Sequence variants of a minibinder against a Bacteroidota response regulator

A loop phenylalanine, flanked by a proline and an aspartate, marks the binding site on the target, a response regulator from Bacteroidota. Beside it lies a helical surface of aliphatic side chains bordered by glutamates. All structures and outcomes described here are computed predictions, and no binding has been measured.

Target sequence: MRKIFLLEDDEGIREVLEILLTSEDYIVESFASIAEFRNRDTSTLPDLYLFDVMLPDGSGIALCRELKLNSDDEEVPVIIMSAHASLGDLKGICEPENFISKPFDISELLERIQSALV

Starting binder, 88 residues: SELERLLKVLFEIAVNDAGMPEKLAEKLAKVARKHFTKEAAEFLLQAMKYAAEKRFGKDEKEIEKVHKKVDELKEKIFKAIEELKRRQ

Backbone model:
């Protein structure tokens, strides 16, 4: 089963996404903040990171850039969920195809996850 | 209450029309009661649409019937959320 690390601060959205992704046979580990995420068990890597852009203690985009500079996490795909993010801030490290706008279609999210895991 | 009535309708559509497994629908209904926001409701309603797509595959007519029911429910739920906010 593929493992997803979900970073989303809204508890309702986080719980719905956990339920939906688990129903699609993913193992989901979720975090409410960047601080929580930094305290994660790094002994294993996920198959995909799913990050919200706007977090209480920072930016999911900045975290994505940090992960892509780390040799252990460089190959792990990242999908960024954005309600209102400026796409101009995304040049370089996180490609446009790795973004999905909120509100989004669940089918679209699942298709992007499947494509990223190819 | 209107909210509880709408959540019962939501559960019935999820299971009977969209074909969502009953355990999954129960979990999502519990989240809706606990976290009653437009954002969480939107994800829940989209999950119902996706379940119908999985159930009916290429049968566009059946998928559209369920999607219409979900869209009508969405309008009612959003109005109920707005009404609760106004009374507070």
């Amino acid at each position: 089963m593929r493992k997803i690390f979900l970073l989303e601060d809204d508890e309702g959205i986080r719980e719905v996404l956990e339920i939906l992704l688990t129903s699609e046979d993913y193992i989901v580990e979720s975090f409410a903040s960047i601080a929580e995420f930094r305290n994660r068990d790094t002994s294993t890597l996920p198959d995909l990171y799913l990050f919200d852009v706007m977090l209480p203690d920072g930016s999911g985009i900045a975290l994505c850039r940090e992960l892509k500079l780390n040799s252990d996490d460089e190959e792990v795909p990242v999908i960024i969920m954005s309600a209102h993010a400026s796409l101009g801030d995304l040049k370089g490290i996180c490609e446009p195809e790795n973004f999905i706008s909120k509100p989004f279609d669940i089918s679209e999210l699942l298709e992007r996850i499947q494509s990223a895991l190819v | 209450s209107e909210l509880e009535r709408l959540l019962k309708v939501l559960f019935e559509i999820a299971v009977n029309d969209a074909g969502m497994p009953e355990k999954l629908a129960e979990k999502l209904a519990k989240v809706a009661r606990k976290h009653f926001t437009k954002e969480a409701a939107e994800f829940l309603l989209q999950a119902m649409k996706y379940a119908a797509e999985k159930r009916f595959g290429k049968d566009e007519k059946e998928i559209e019937k369920v999607h219409k029911k979900v869209d009508e429910l969405k309008e009612k739920i959003f109005k109920a959320i707005e009404e609760l906010k106004r009374r507070q």

The binder meets the target through its helices 2 and 3. Each design mutates the reference, the best binder up to that point, and is compared with it. Mutations carry forward only when a design becomes the new reference.

Design 1. K27I/A40S changes a helix 2 lysine lying against target I19 and a helix 3 alanine resting on target G12. Following these mutations, the complex is predicted to be less stable. The binder cannot be placed reliably, so contacts offer no explanation and neither mutation can be singled out.

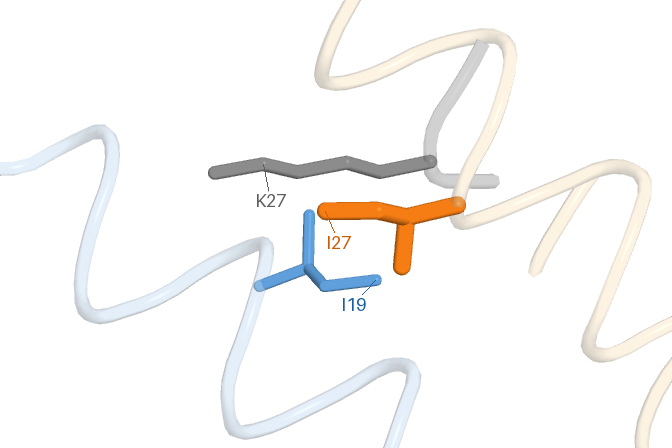
Binder mutation K27I beside target I19, with the old side chain in gray, the new one in orange and the target in blue. Each close-up shows one of several predicted models, with close polar atoms joined by dashes; the discussion ignores those that don't recur across predictions.

Design 2. K54R exchanges the helix 3 lysine that forms a salt bridge with target E24. Predicted binding is flat against the reference. Arginine makes the same bridge, suggesting that either positive side chain serves here.

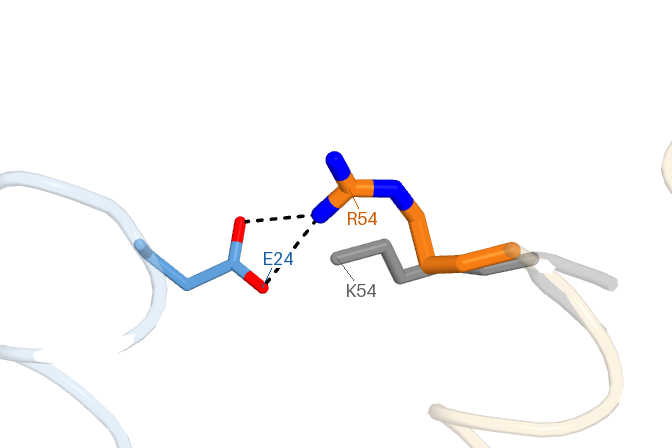
Binder mutation K54R with target E24.

Design 3. Q46S shortens a helix 3 glutamine that only grazes target F104, D105 and I106. The variant is expected to bind more tightly and becomes the reference. S46 hydrogen-bonds to the backbone of target I106, while binder E39 gains a salt bridge with target K102 and binder E42 meets target P103. Some contacts lapse, including the hydrogen bond from binder E53 to target S107. The small hydroxyl side chain probably lets helix 3 settle closer to the loop.

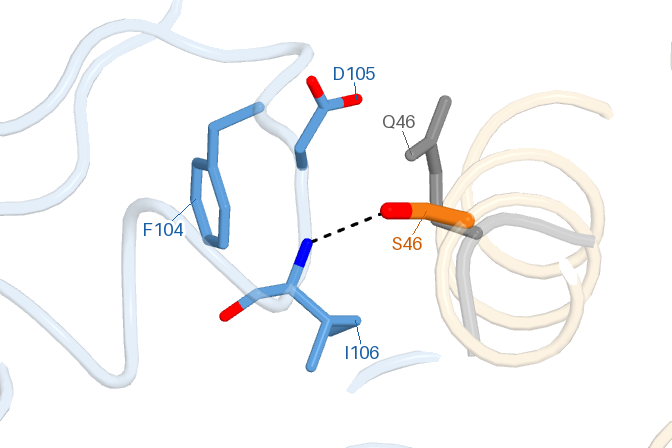
Binder mutation Q46S with target F104, D105 and I106.

Design 4. L28Y replaces a helix 2 leucine that touches target V16, I19 and L20. Computed affinity rises, and the mutation is carried forward. Y28 covers V16 and I19, and binder Y50 recovers a hydrogen bond to target E24, although the bridge to target K102 is lost. The broad ring may cover this aliphatic patch better than leucine does.

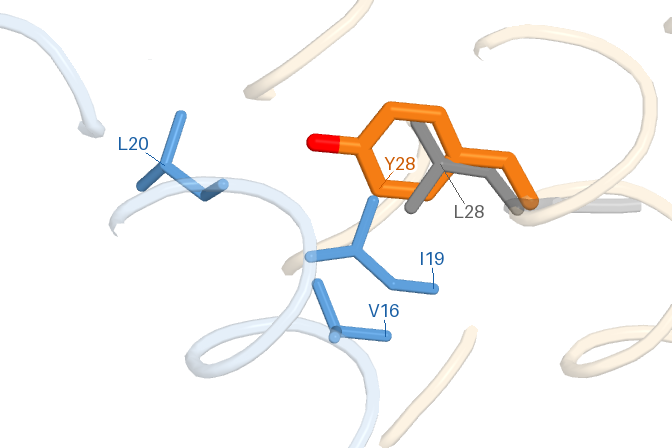
Binder mutation L28Y with target V16, I19 and L20.

Design 5. F43Y adds a hydroxyl to the helix 3 ring seated among target I13, V16, L17 and F104. The mutation appears beneficial to modelled binding and joins the reference. Y43 keeps I13 and F104 and trades V16 and L17 for P103. Its polar tip plausibly favors a position nearer the target loop.

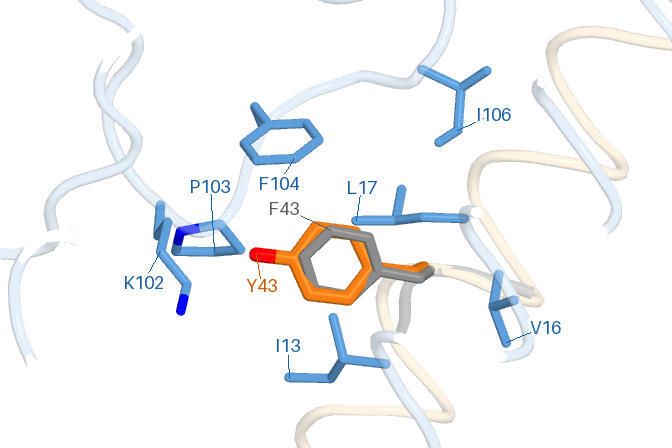
Binder mutation F43Y among target residues including I13, V16, P103 and F104.

Design 6. S46F/E53N replaces the serine bonded to the target I106 backbone and a helix 3 glutamate in marginal contact with target S107. The complex is predicted to be far weaker than the reference. F46 lies against target P103, F104 and I106 but cannot make the hydrogen bond, and N53 stays marginal. Bulk and the missing hydroxyl at 46 are the likelier causes, though the mutations are not separated.

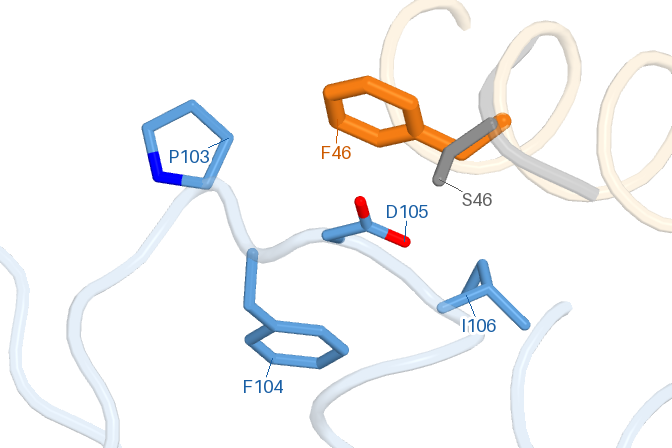
Binder mutation S46F with target P103, F104, D105 and I106.

Design 7. K27L removes the charge from the binder side chain lying along target I19. With this mutation, the modelled complex is less stable. Leucine still reaches I19, but binder A40 leaves target G12 and binder Y50 leaves target E24. A branched side chain here may shift the binder enough to disturb distant contacts.

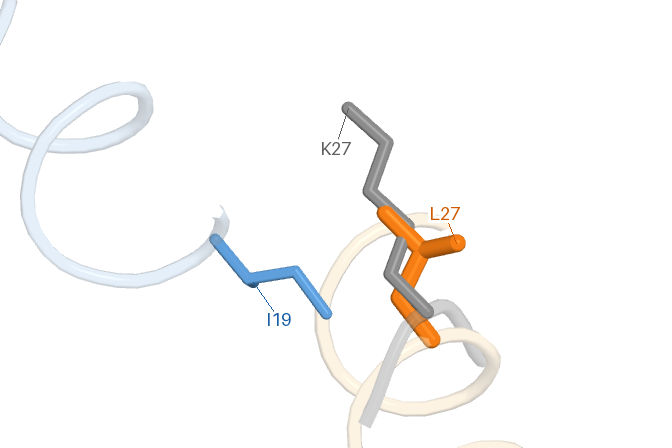
Binder mutation K27L with target I19.

Design 8. L24R/Y28S alters two helix 2 residues, the leucine against target S23 and the tyrosine over target V16 and I19. Predicted binding is sharply down against the reference. R24 touches I19 and S23, whereas S28 scarcely reaches I19, and binder Y50 loses its hydrogen bond to target E24. Uncovering the aliphatic patch is a plausible cause, but the arginine may contribute.

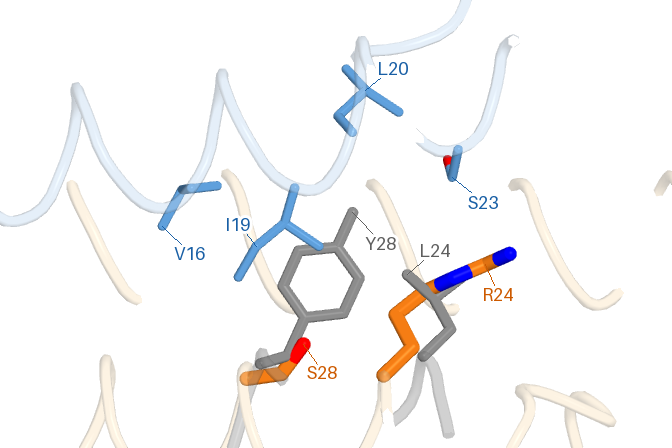
Binder mutations L24R/Y28S with target V16, I19, L20 and S23.

Design 9. V31N puts an amide in place of the helix 2 valine that rests against target E15. The variant is expected to bind less tightly than the reference. N31 hydrogen-bonds to both E15 and the target G12 backbone, so the contacts alone do not explain the decline. The new bonds may fail to repay the cost of stripping water from the amide.

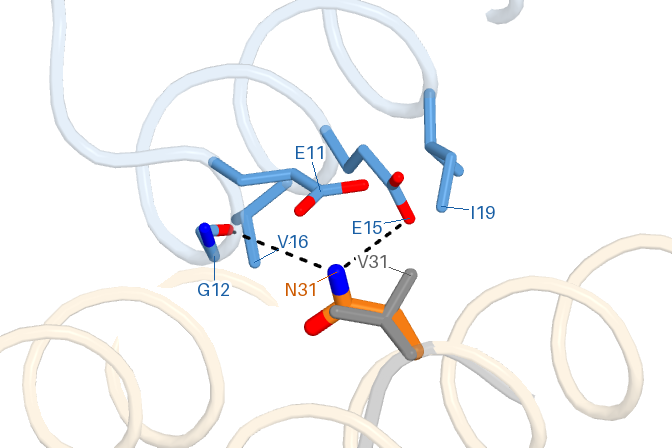
Binder mutation V31N with target E11, G12, E15, V16 and I19.

Design 10. A47V enlarges a helix 3 alanine that just brushes target I106. Computed affinity stays about level, and the reference keeps alanine. Valine makes fuller contact with I106, so there seems to be room here but little reward for filling it.

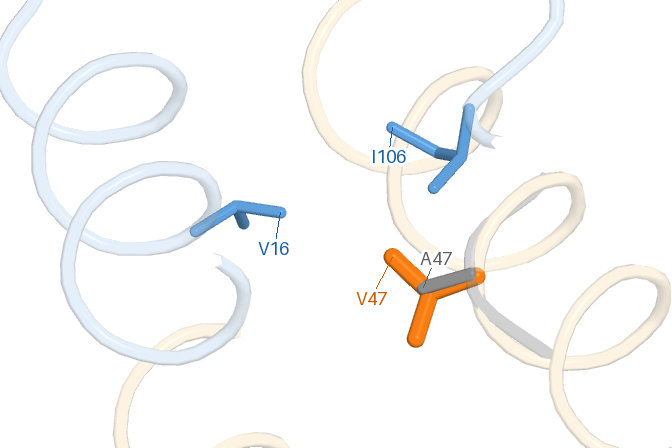
Binder mutation A47V with target V16 and I106.

Design 11. V31Y swaps the binder valine next to target E15 for a large aromatic residue. The mutation appears detrimental to predicted binding. Y31 spreads over target G12, E15, V16 and I19 and hydrogen-bonds to the G12 backbone. However, binder A40 and E42 lose their contacts, and binder E39 approaches the like-charged target D10. The ring probably gains its contacts by displacing helix 3.

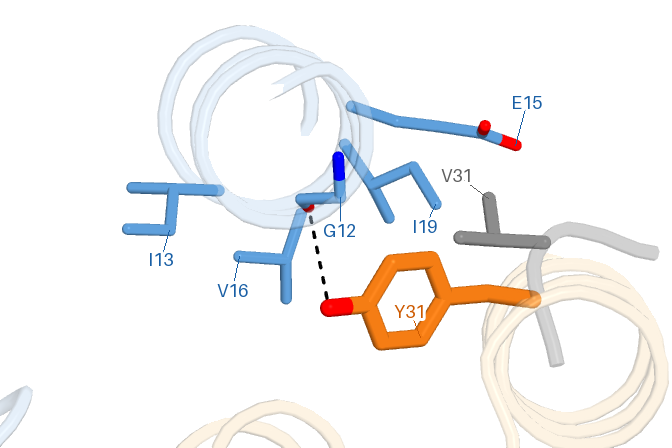
Binder mutation V31Y with target G12, I13, E15, V16 and I19.

Design 12. E53Q neutralizes the binder glutamate at the fringe of target S107. The complex is modelled as about as tight as the reference, which is retained. Q53 is equally peripheral, suggesting that this charge matters little.

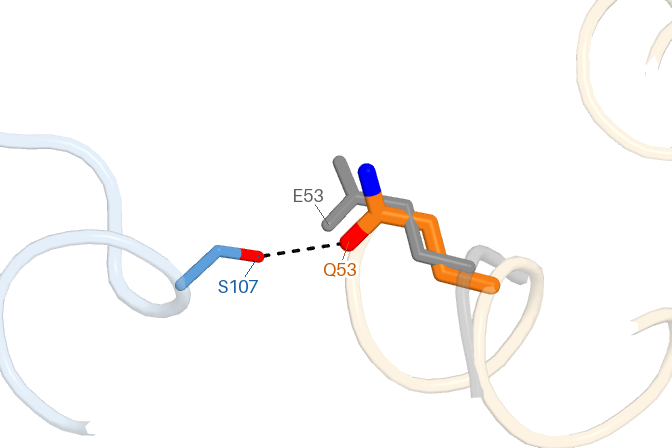
Binder mutation E53Q with target S107.

Design 13. V31K/S46H replaces the binder valine against target E15 and the serine bonded to the target I106 backbone. Following these mutations, the complex is predicted to be much less stable. No dependable binding geometry emerges from which to read contacts. Both new side chains are larger and could crowd the interface, but their shares of the loss are unknown.

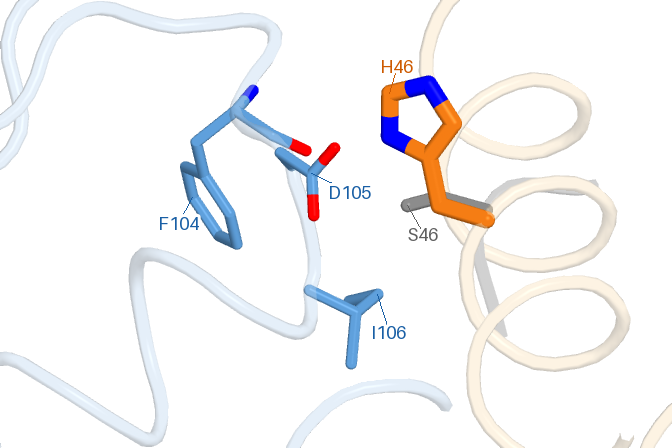
Binder mutation S46H with target F104, D105 and I106.

Design 14. L44I moves the branch point of a helix 3 side chain that hardly reaches target V16. Predicted binding is up, and this design becomes the reference. I44 now sits against V16, probably because branching nearer the backbone directs nonpolar surface toward it.

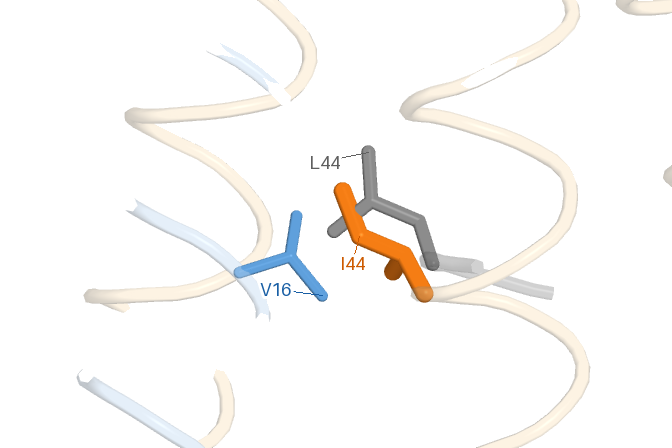
Binder mutation L44I with target V16.

Design 15. F36Q/E42H changes a binder loop phenylalanine with no persistent target contact and the helix 3 glutamate against target P103. The variant is expected to bind more tightly, and both mutations are kept. H42 retains P103 and adds a hydrogen bond to the target F104 backbone, while Q36 makes no lasting contact. Binder H35 bonds to target E15, and binder Y28 and Y43 close onto target V16, with Y43 leaving P103. The new backbone bond is a plausible contributor, but neither mutation is tested alone.

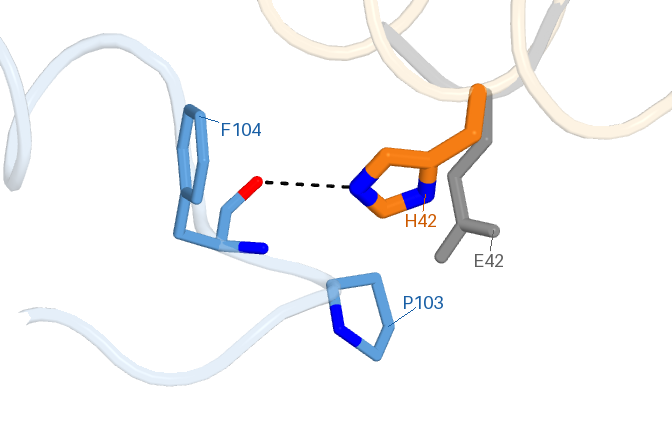
Binder mutation E42H with target P103 and F104.

Design 16. E53S shortens the binder glutamate that skims target S107. Predicted affinity is essentially unchanged, and the reference stands. Serine has no consistent contact with the target, again suggesting that position 53 lies outside the working interface.

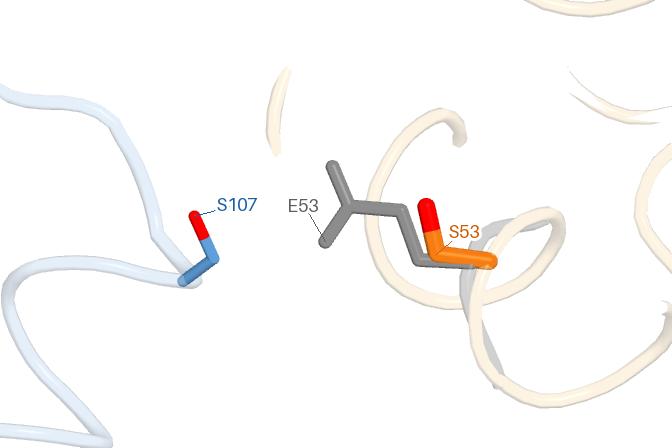
Binder mutation E53S with target S107.

Design 17. E39L/S46A replaces the helix 3 glutamate against target I13 and removes the hydroxyl bonded to the target I106 backbone. The pair appears detrimental to computed binding. L39 still touches I13 and A46 still touches I106, but the hydrogen bond is gone, as are the contacts of binder Y28 with target V16 and binder A40 with target G12. Small size alone may be insufficient at 46, although an effect of E39L cannot be excluded.

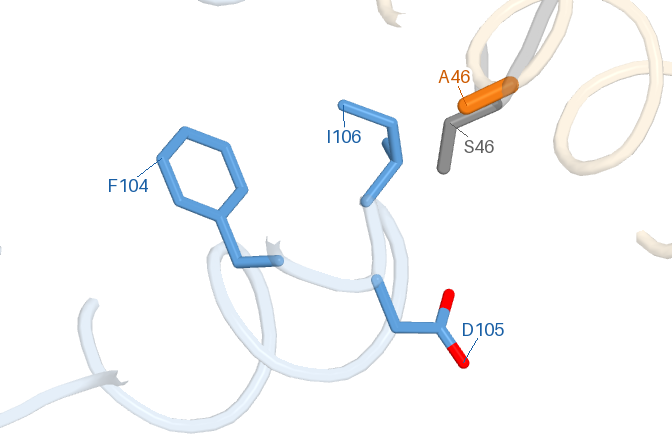
Binder mutation S46A with target F104, D105 and I106.

The best binder overall is design 15, which carries L28Y/F36Q/E42H/F43Y/L44I/Q46S. It is predicted to bind far better than the starting design, and its interface is modelled with confidence.

Final binder: SELERLLKVLFEIAVNDAGMPEKLAEKYAKVARKHQTKEAAHYILSAMKYAAEKRFGKDEKEIEKVHKKVDELKEKIFKAIEELKRRQ

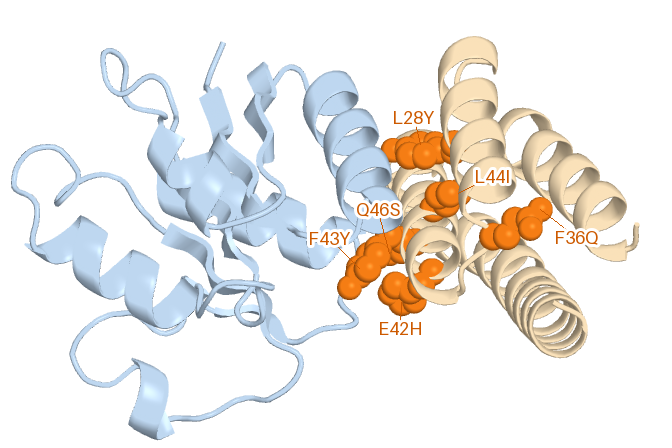
The whole final complex, with the target in pale blue, the binder in pale orange and the side chains that differ from the start as orange spheres.

The predictions favor a binder that covers the target's aliphatic surface and hydrogen-bonds to the backbone around target F104. Tyrosine is preferred at binder position 28, where it covers target V16 and I19 and bonds to the L20 backbone, and at 43, among target I13, V16, F104 and I106. Isoleucine at 44 adds to the packing on V16. Serine at 46 supplies a short hydrogen-bonding side chain for the target I106 backbone, and histidine at 42, assessed only together with Q36, reaches the target F104 backbone.

Around this core, the favored design answers the target's glutamates with positive or hydrogen-bonding groups: binder K34 and H35 face target E11 and E15, and binder Y50 and K54 face target E24. Arginine at 54, valine at 47 and glutamine or serine at 53 are tolerated without predicted gain. The predictions disfavor replacing binder K27 with a branched hydrophobic residue, or V31 with a polar or bulky one, even when that adds hydrogen bonds. Every design that gives up binder Y28 or S46 also fares worse, though always alongside a second mutation.